Redesigning a minibinder against a coiled-coil protein

The starting design is a helical minibinder of 88 residues that lays its first and fourth helices against a coiled-coil domain-containing protein from Aphidomorpha. All structures and binding outcomes here are predicted by a computer model, not measured.

Target sequence: MSEKDIARQVLRGYIDREIDLENQLKEILIRHKTKAVVENGDFFKIRREQMEKQKKIAKKRNDTFLKDLEHTTAKLRASLACDDLTDKKLDNERKKFTDYIRQTRKQSV

Starting binder: PSKEEAKRLIDLGFRAADILIVNEEISEDALAIFEEVERRAAALNGEPNEEAREAIERIRRDPNPSMEDRRILHELALDLILSARAAA

Structure prediction before any mutation:
């Protein structure tokens, strides 16, 4: 075995070690980058699901609010209709009383 | 106001309230109704409703009103109805 062959073998050993360290570093960087992508993907999925849930809650609250507006409007509508009927009854009684007084005055001589 | 004018104001108020319940967006024609409601309520009450005026301006810029702006304008409509009834 020549001295040149021994030197080449030693040099190859250093080169192989450096390649192996570079491959290990690449593997660690790929694993770290993959982990960050997965965590970011899970974060966006969770946030999207939370936003969809919040949208459903907000829609339900809005529907309840609009039902409350409709109910309040209907109550006021019914209250005014009831008052109108009462006013008509009072006007009829007032007219009956006025007609009665007018008739009684005509009969007194 | 006359009894006939009070009935017209009450009908206007109910029309405005129904618009807020039924419509997701408030058209320019609907905004004109709310402007008239505010003018008529201010005349009966002797002072403008500044909160309602600001809500109308917000809706003019974005026709999809917030629930708070719906509440403000609904209360304005009911105020017109009650004020017109009391004045008759």
């Amino acid at each position: 075995m020549s001295e040149k062959d021994i030197a080449r073998q030693v040099l190859r050993g250093y080169i192989d070690r450096e390649i192996d360290l570079e491959n290990q570093l690449k593997e660690i960087l790929i694993r770290h980058k993959t982990k960050a992508v997965v965590e970011n993907g899970d974060f966006f999925k969770i946030r999207r699901e939370q936003m969809e849930k919040q949208k459903k809650i907000a829609k339900k609250r809005n529907d309840t609010f609009l039902k409350d507006l409709e109910h309040t409007t209907a109550k006021l509508r019914a209250s005014l209709a009831c008052d109108d009927l009462t006013d008509k009854k009072l006007d009829n009684e007032r007219k009956k009383f006025t007609d009665y007084i007018r008739q009684t005055r005509k009969q007194s001589v | 106001p006359s009894k006939e004018e009070a009935k017209r104001l009450i009908d206007l108020g109910f029309r405005a309230a129904d618009i807020l319940i039924v419509n997701e967006e408030i058209s320019e024609d609907a905004l004109a109704i709310f402007e008239e409601v505010e003018r008529r309520a201010a005349a009966l009450n002797g002072e403008p409703n500044e909160e309602a005026r600001e809500a109308i301006e917000r809706i003019r810029r974005d026709p999809n009103p917030s629930m708070e702006d719906r509440r403000i304008l609904h209360e304005l409509a009911l105020d017109l109805i009650l004020s017109a009834r009391a004045a008759a």

On binder helix 1, Ile10, Phe14 and Ile21 cover the target from Leu69 to Leu80, and Asp18 forms a salt bridge with target Arg77. Helix 4 runs alongside, from Met67 at target Phe65 to Arg85 at target Leu80, Asp84 and Asp87. Each round makes one or more swaps in the current lead, the best design so far.

1. What does I81E do on binder helix 4, where Ile81 rests against target Leu76? Predicted affinity is far lower, and the swap is dropped. The model finds no reliable placement for the binder, plausibly because a charged carboxylate makes a poor partner for leucine.

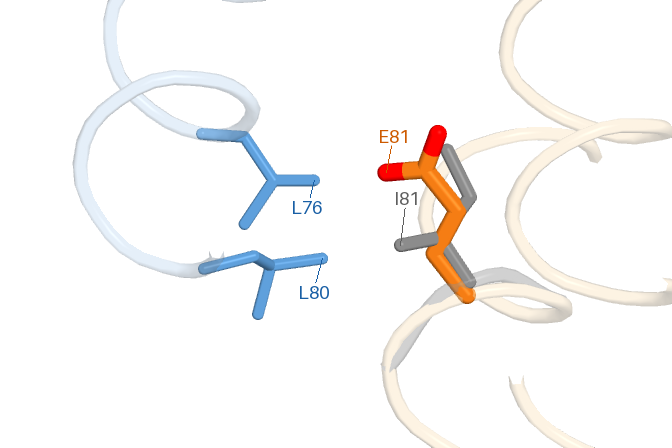
I81E near target Leu76 and Leu80, with the old side chain gray, the new one orange and target residues blue. The close-ups each come from a single predicted structure, whose polar contacts are dashed; the discussion ignores those that don't recur across predictions.

2. How does F14W fare on helix 1, where Phe14 touches target Thr73, Leu76, Arg77 and Leu80? It brings a large predicted loss, so the starting design stays. No dependable complex emerges, which suggests that the larger ring fits poorly in this version of the interface.

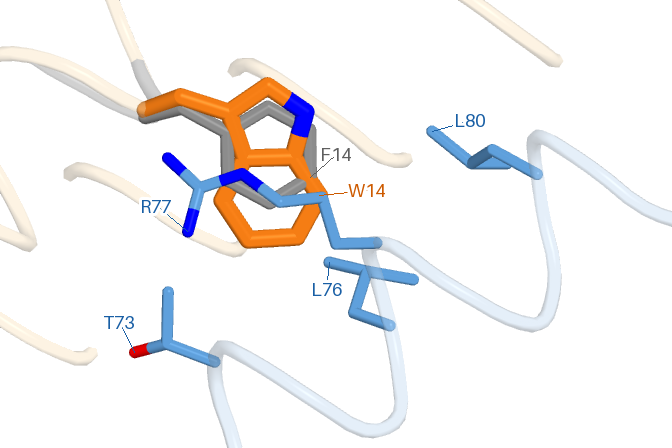
F14W beside target Thr73, Leu76, Arg77 and Leu80.

3. What about P1M at the binder's N-terminus and V22K on helix 1, two positions without lasting target contact? The pair is predicted to bind more tightly and becomes the current lead. Neither new residue holds on to the target, so the contacts do not explain the gain, and neither swap can be credited alone.

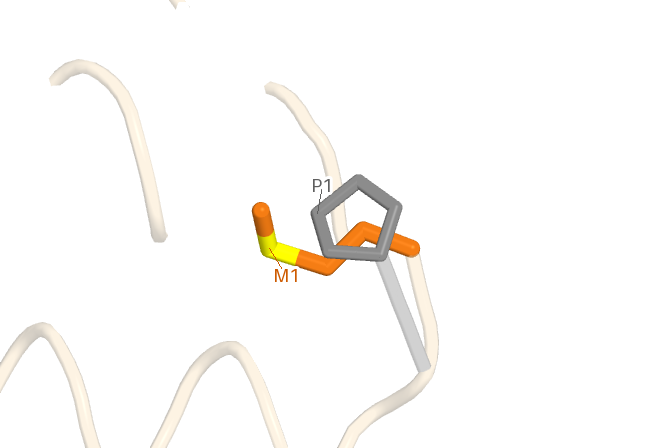
P1M, with no target residue near enough to draw.

4. What follows from I56L, off the interface on helix 3, with R85L, where Arg85 now touches target Leu80 and pairs with Asp83? The variant is inferior by the score and is set aside. Binder Leu85 meets target Leu80 and Leu90, but the binder shifts, and its Ile10 and Leu82 lose contacts. Those losses and the missing salt bridge may outweigh the new packing.

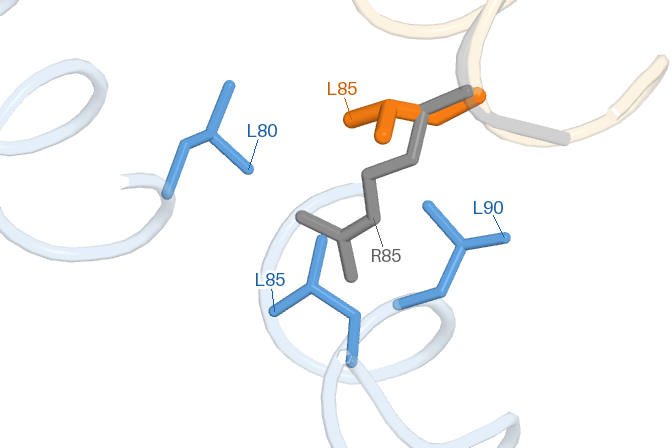
R85L among target Leu80, Leu85 and Leu90.

5. How does F14W behave in the current lead, where Phe14 still touches target Thr73, Leu76, Arg77 and Leu80? Predicted affinity is lower, and the lead is unchanged. Trp14 keeps all those partners except Leu80. Binder Leu78 and Arg85 gain contacts while Ile10, Met67 and Ile81 lose some, so the bigger ring seems to rearrange the packing at a net cost here.

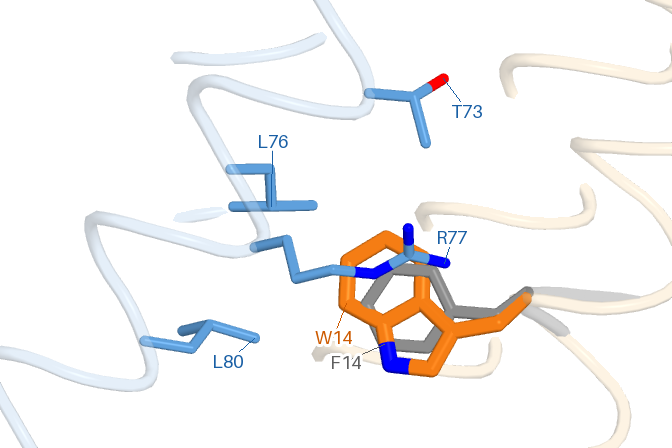
F14W against target Thr73, Leu76, Arg77 and Leu80.

6. What if F14W, at that same patch, comes with M67T and R85H? Met67 lies against target Asn62, Phe65 and Leu66, and Arg85 against target Leu80 and Asp83. The trio is predicted to stabilize the complex and is carried forward. In a shifted pose, Trp14 touches target Thr73, Leu76 and Arg77, Thr67 keeps Phe65, and His85 nestles among target Leu80, Leu85 and Leu90. Binder Glu51 gains a salt bridge to target Arg105, while Ile10 and Ile81 let go. The smaller residues at 67 and 85 may permit a seating that suits tryptophan, though their roles cannot be separated.

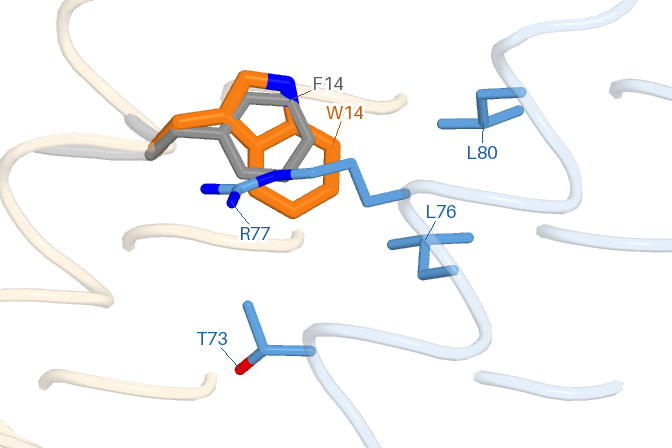
F14W in the new pose, with target Thr73, Leu76, Arg77 and Leu80.

7. What is the effect of L78F, given that binder Leu78 contacts both Leu76 and Phe97 of the target? The variant is predicted to bind far more weakly and is discarded. Its placement is uncertain. A rigid aromatic ring probably crowds a space that leucine fills well.

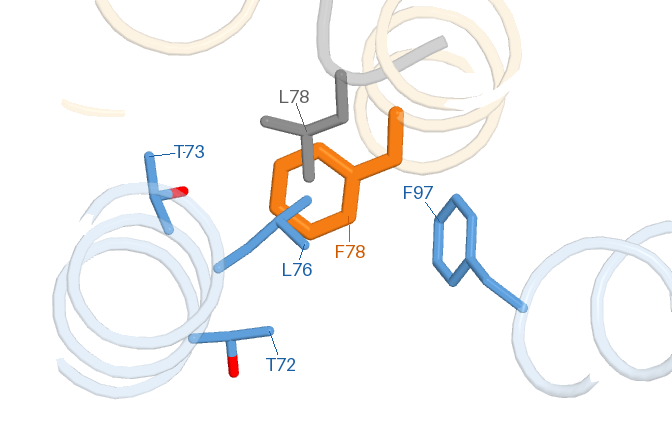
L78F near target Thr72, Thr73, Leu76 and Phe97.

8. And I21L, where binder Ile21 sits against target Leu69, Glu70 and Thr73? The predicted loss is large, so isoleucine stays. The model cannot settle on a bound arrangement. Since the two side chains match in size and are both nonpolar, the position of the branch may be what counts.

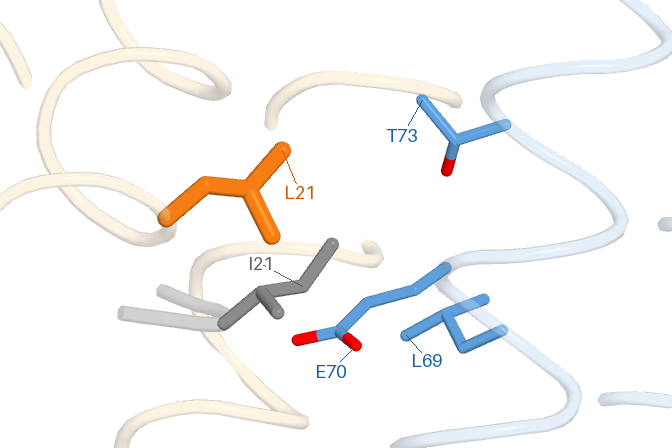
I21L beside target Leu69, Glu70 and Thr73.

9. What does S83D make of the hydrogen bond between binder Ser83 and target Arg94? Predicted affinity is much lower, and serine is retained. A salt bridge looks possible on paper, but no trustworthy complex appears. Aspartate may weaken the helix or repel binder Asp79, one turn away.

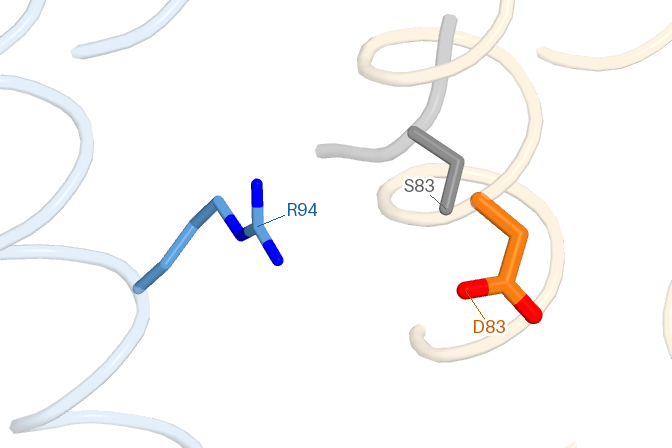
S83D next to target Arg94.

10. How do T67F and H74F fare together? Thr67 touches target Phe65, while His74 touches target Leu69 and Thr72 and hydrogen-bonds to Thr73. The pair is far inferior by the score and is dropped. There is no reliable structure to inspect. Phenylalanine cannot supply that hydrogen bond, but bulk at position 67 could also be responsible.

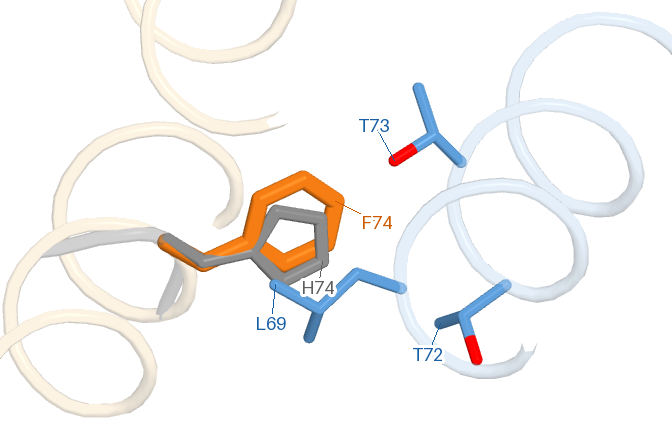
H74F near target Leu69, Thr72 and Thr73.

11. What happens with F34L on helix 2, where Phe34 has no lasting contact with the target? Predicted affinity is higher, and this becomes the current lead. Leu34 also stays off the target, and binder Arg70 and Arg71 lose contacts with target Leu69 and Ser108, respectively. The contacts leave the gain unexplained, though altered packing within the binder is possible.

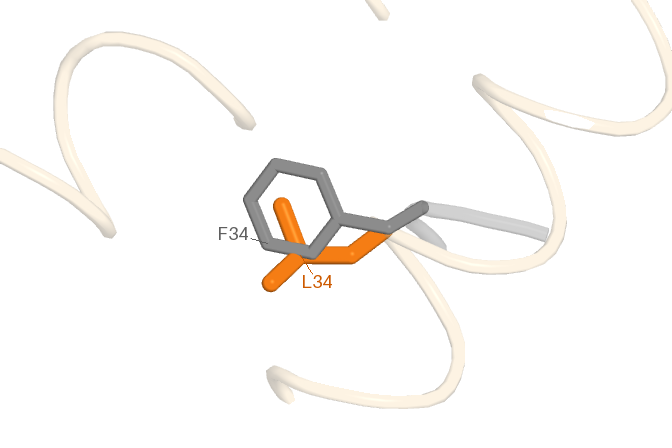
F34L, with no target residue close enough to show.

12. What comes of I21Y with E51N, when Ile21 touches target Leu69, Glu70 and Thr73, and Glu51 pairs with target Arg105? They are predicted to destabilize the complex greatly, and neither is kept. No convincing pose results. Tyrosine may misfit a site that also disfavors leucine, and asparagine lacks the charge for a salt bridge.

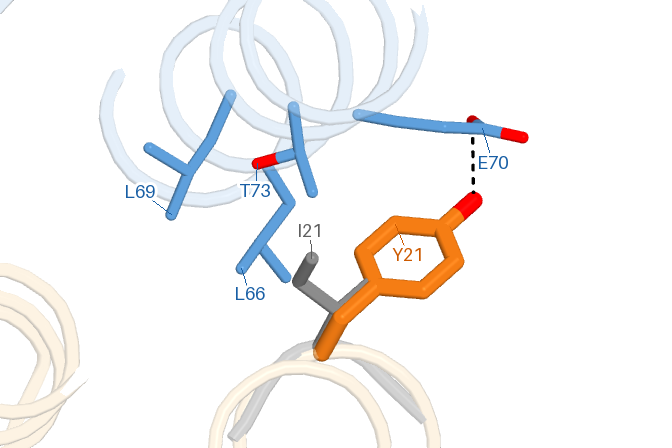
I21Y among target Leu66, Leu69, Glu70 and Thr73.

13. How does L78F do alongside A86S, with Leu78 against target Leu76 and Phe97, and Ala86 just grazing target Leu90? The result is a large predicted loss, leaving the lead as it is. The binder has no well-defined placement, as with L78F alone, so the ring is probably enough to explain it.

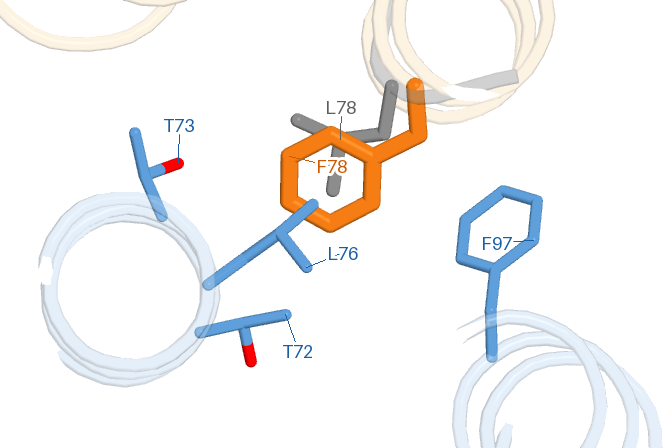
L78F beside target Thr72, Thr73, Leu76 and Phe97.

14. What about D18G, E51Y and S83E? Asp18 and Glu51 form salt bridges with target Arg77 and Arg105, and Ser83 hydrogen-bonds to target Arg94. This variant is predicted to bind much more weakly and goes no further. None of the new residues holds a target contact, and binder Asp79 loses its partners too, although Asn23 reaches target Asn62 and Leu66. Giving up these links to arginine is the likely cost.

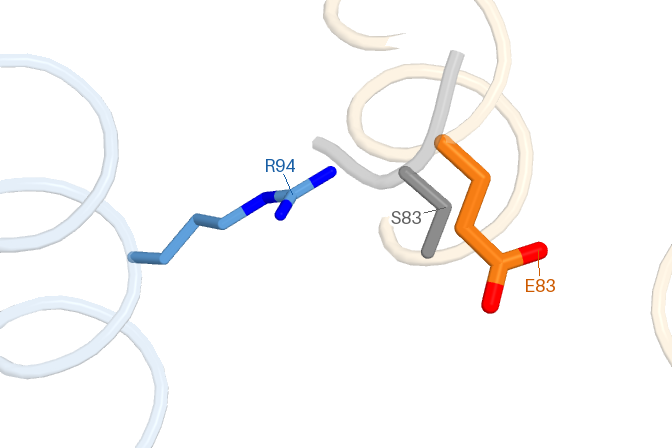
S83E near target Arg94.

15. What does R70G do, where binder Arg70 leans on target Phe65? Predicted affinity is far lower, so arginine remains. Gly70 only brushes the ring, while binder Asn23 and Leu82 pick up contacts elsewhere. Glycine probably both uncovers Phe65 and loosens helix 4.

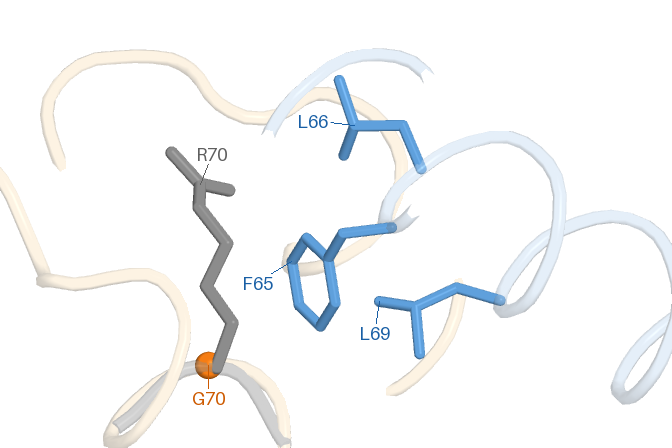
R70G beside target Phe65, Leu66 and Leu69.

16. How do R71V and D79E play out? Arg71 touches target Phe65 and Thr104, while Asp79 pairs with target Arg94 and touches Phe97. By the score the variant is far inferior, and it is set aside. Its bound arrangement is unresolved. Valine is short and less suited to helices, and glutamate may misplace the charge, but neither is tested alone.

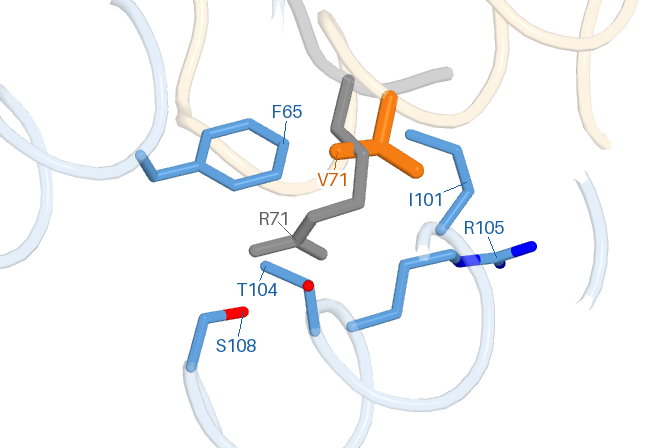
R71V near target Phe65, Ile101, Thr104, Arg105 and Ser108.

17. What results from D18W and L82R, when Asp18 pairs with target Arg77 and Leu82 sits among target Leu76, Glu93, Arg94 and Phe97? A large predicted loss follows, and the lead stands. Trp18 finds no lasting partner, Arg82 keeps only Leu76, and other contacts reshuffle. Removing a salt bridge while putting charge into a partly nonpolar pocket is a plausible cause.

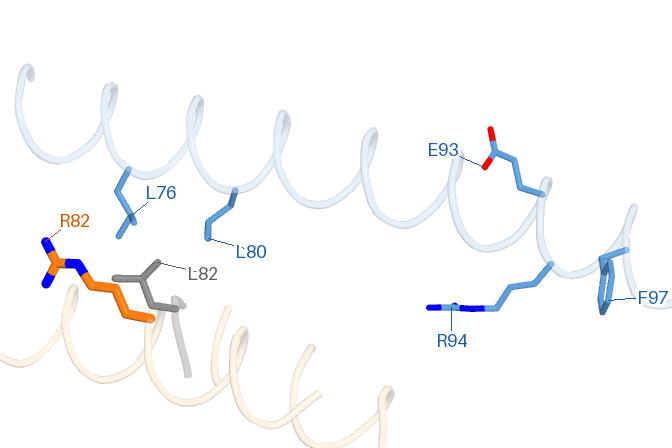
L82R among target Leu76, Leu80, Glu93, Arg94 and Phe97.

18. What if L82W, in that same pocket, joins R71Q and E75L? Arg71 touches target Phe65 and Thr104, and Glu75 touches target Ile101 and pairs with Arg105. The set is predicted to destabilize the complex severely and is dropped. Gln71 meets target Phe65 and Arg105, Leu75 only skims Thr98 and Ile101, and Trp82 trades Leu76 and Glu93 for Leu90. The lost salt bridge at 75 and crowding at 82 may both contribute, despite a new bridge from binder Glu68 to target Arg105.

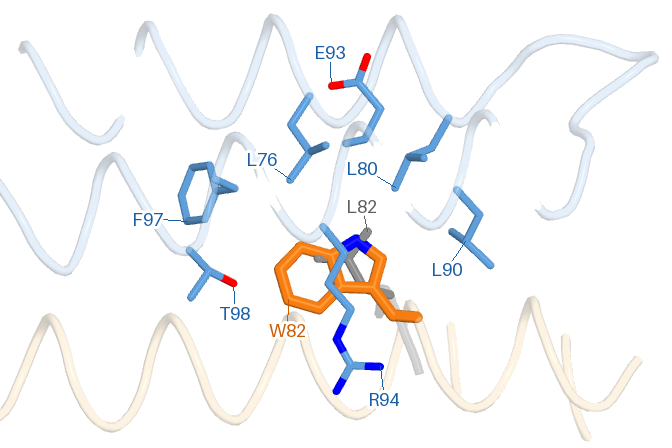
L82W with target Leu76, Leu90, Glu93, Arg94 and Phe97 around it.

19. What do R71K and D79E do, with Arg71 on target Phe65 and Thr104, and Asp79 on target Arg94 and Phe97? Predicted affinity is lower, and the pair is not adopted. Lys71 keeps both partners and adds a hydrogen bond to Thr104. Glu79 keeps Phe97 but loses the salt bridge, and binder Ser83 also releases target Arg94. The loss is milder than in round 16, suggesting that lysine stands in for arginine better than valine does.

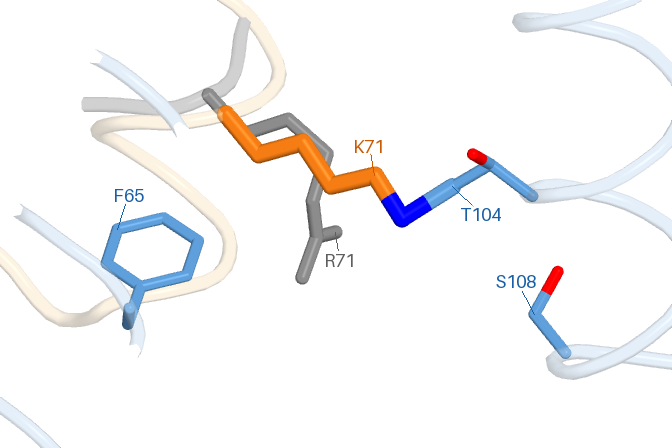
R71K beside target Phe65, Thr104 and Ser108.

The best design overall comes from round 11 and carries P1M, F14W, V22K, F34L, M67T and R85H. It is predicted to bind far more tightly than the start, with a confidently modelled interface.

Final binder: MSKEEAKRLIDLGWRAADILIKNEEISEDALAILEEVERRAAALNGEPNEEAREAIERIRRDPNPSTEDRRILHELALDLILSAHAAA

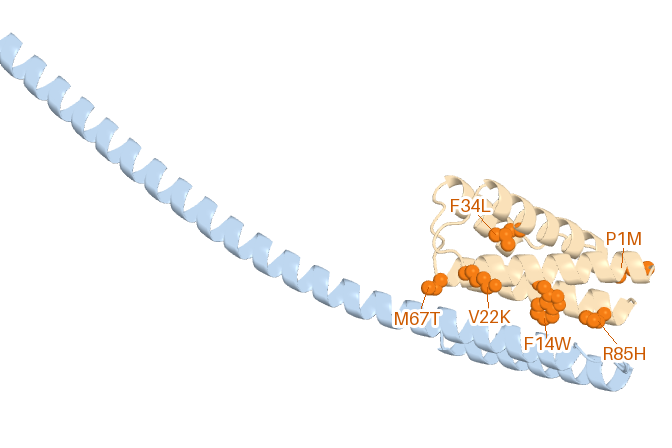
The final complex, with the target pale blue, the binder pale orange and side chains changed from the start as orange spheres.

What does this target want from a binder? The predictions favor closely fitted nonpolar side chains: Ile21 against target Leu69, and Leu78 and Leu82 against target Leu76 and Phe97. Around them they favor polar partners for the target's arginines, with Asp18 for Arg77, Glu51 and Glu75 for Arg105, and Asp79 and Ser83 for Arg94. Binder His74 supplies a hydrogen bond to target Thr73, and long side chains at 70 and 71 cover target Phe65. Several of these preferences rest on combined swaps. Trp14, Thr67 and His85 are favored as a set, although tryptophan alone is a predicted loss.

The predictions argue against extra bulk at binder positions 78 and 82, a different shape at 21, glycine at 70, acids at 83, and removal of the acids that pair with arginine. They also disfavor new charge against target Leu76.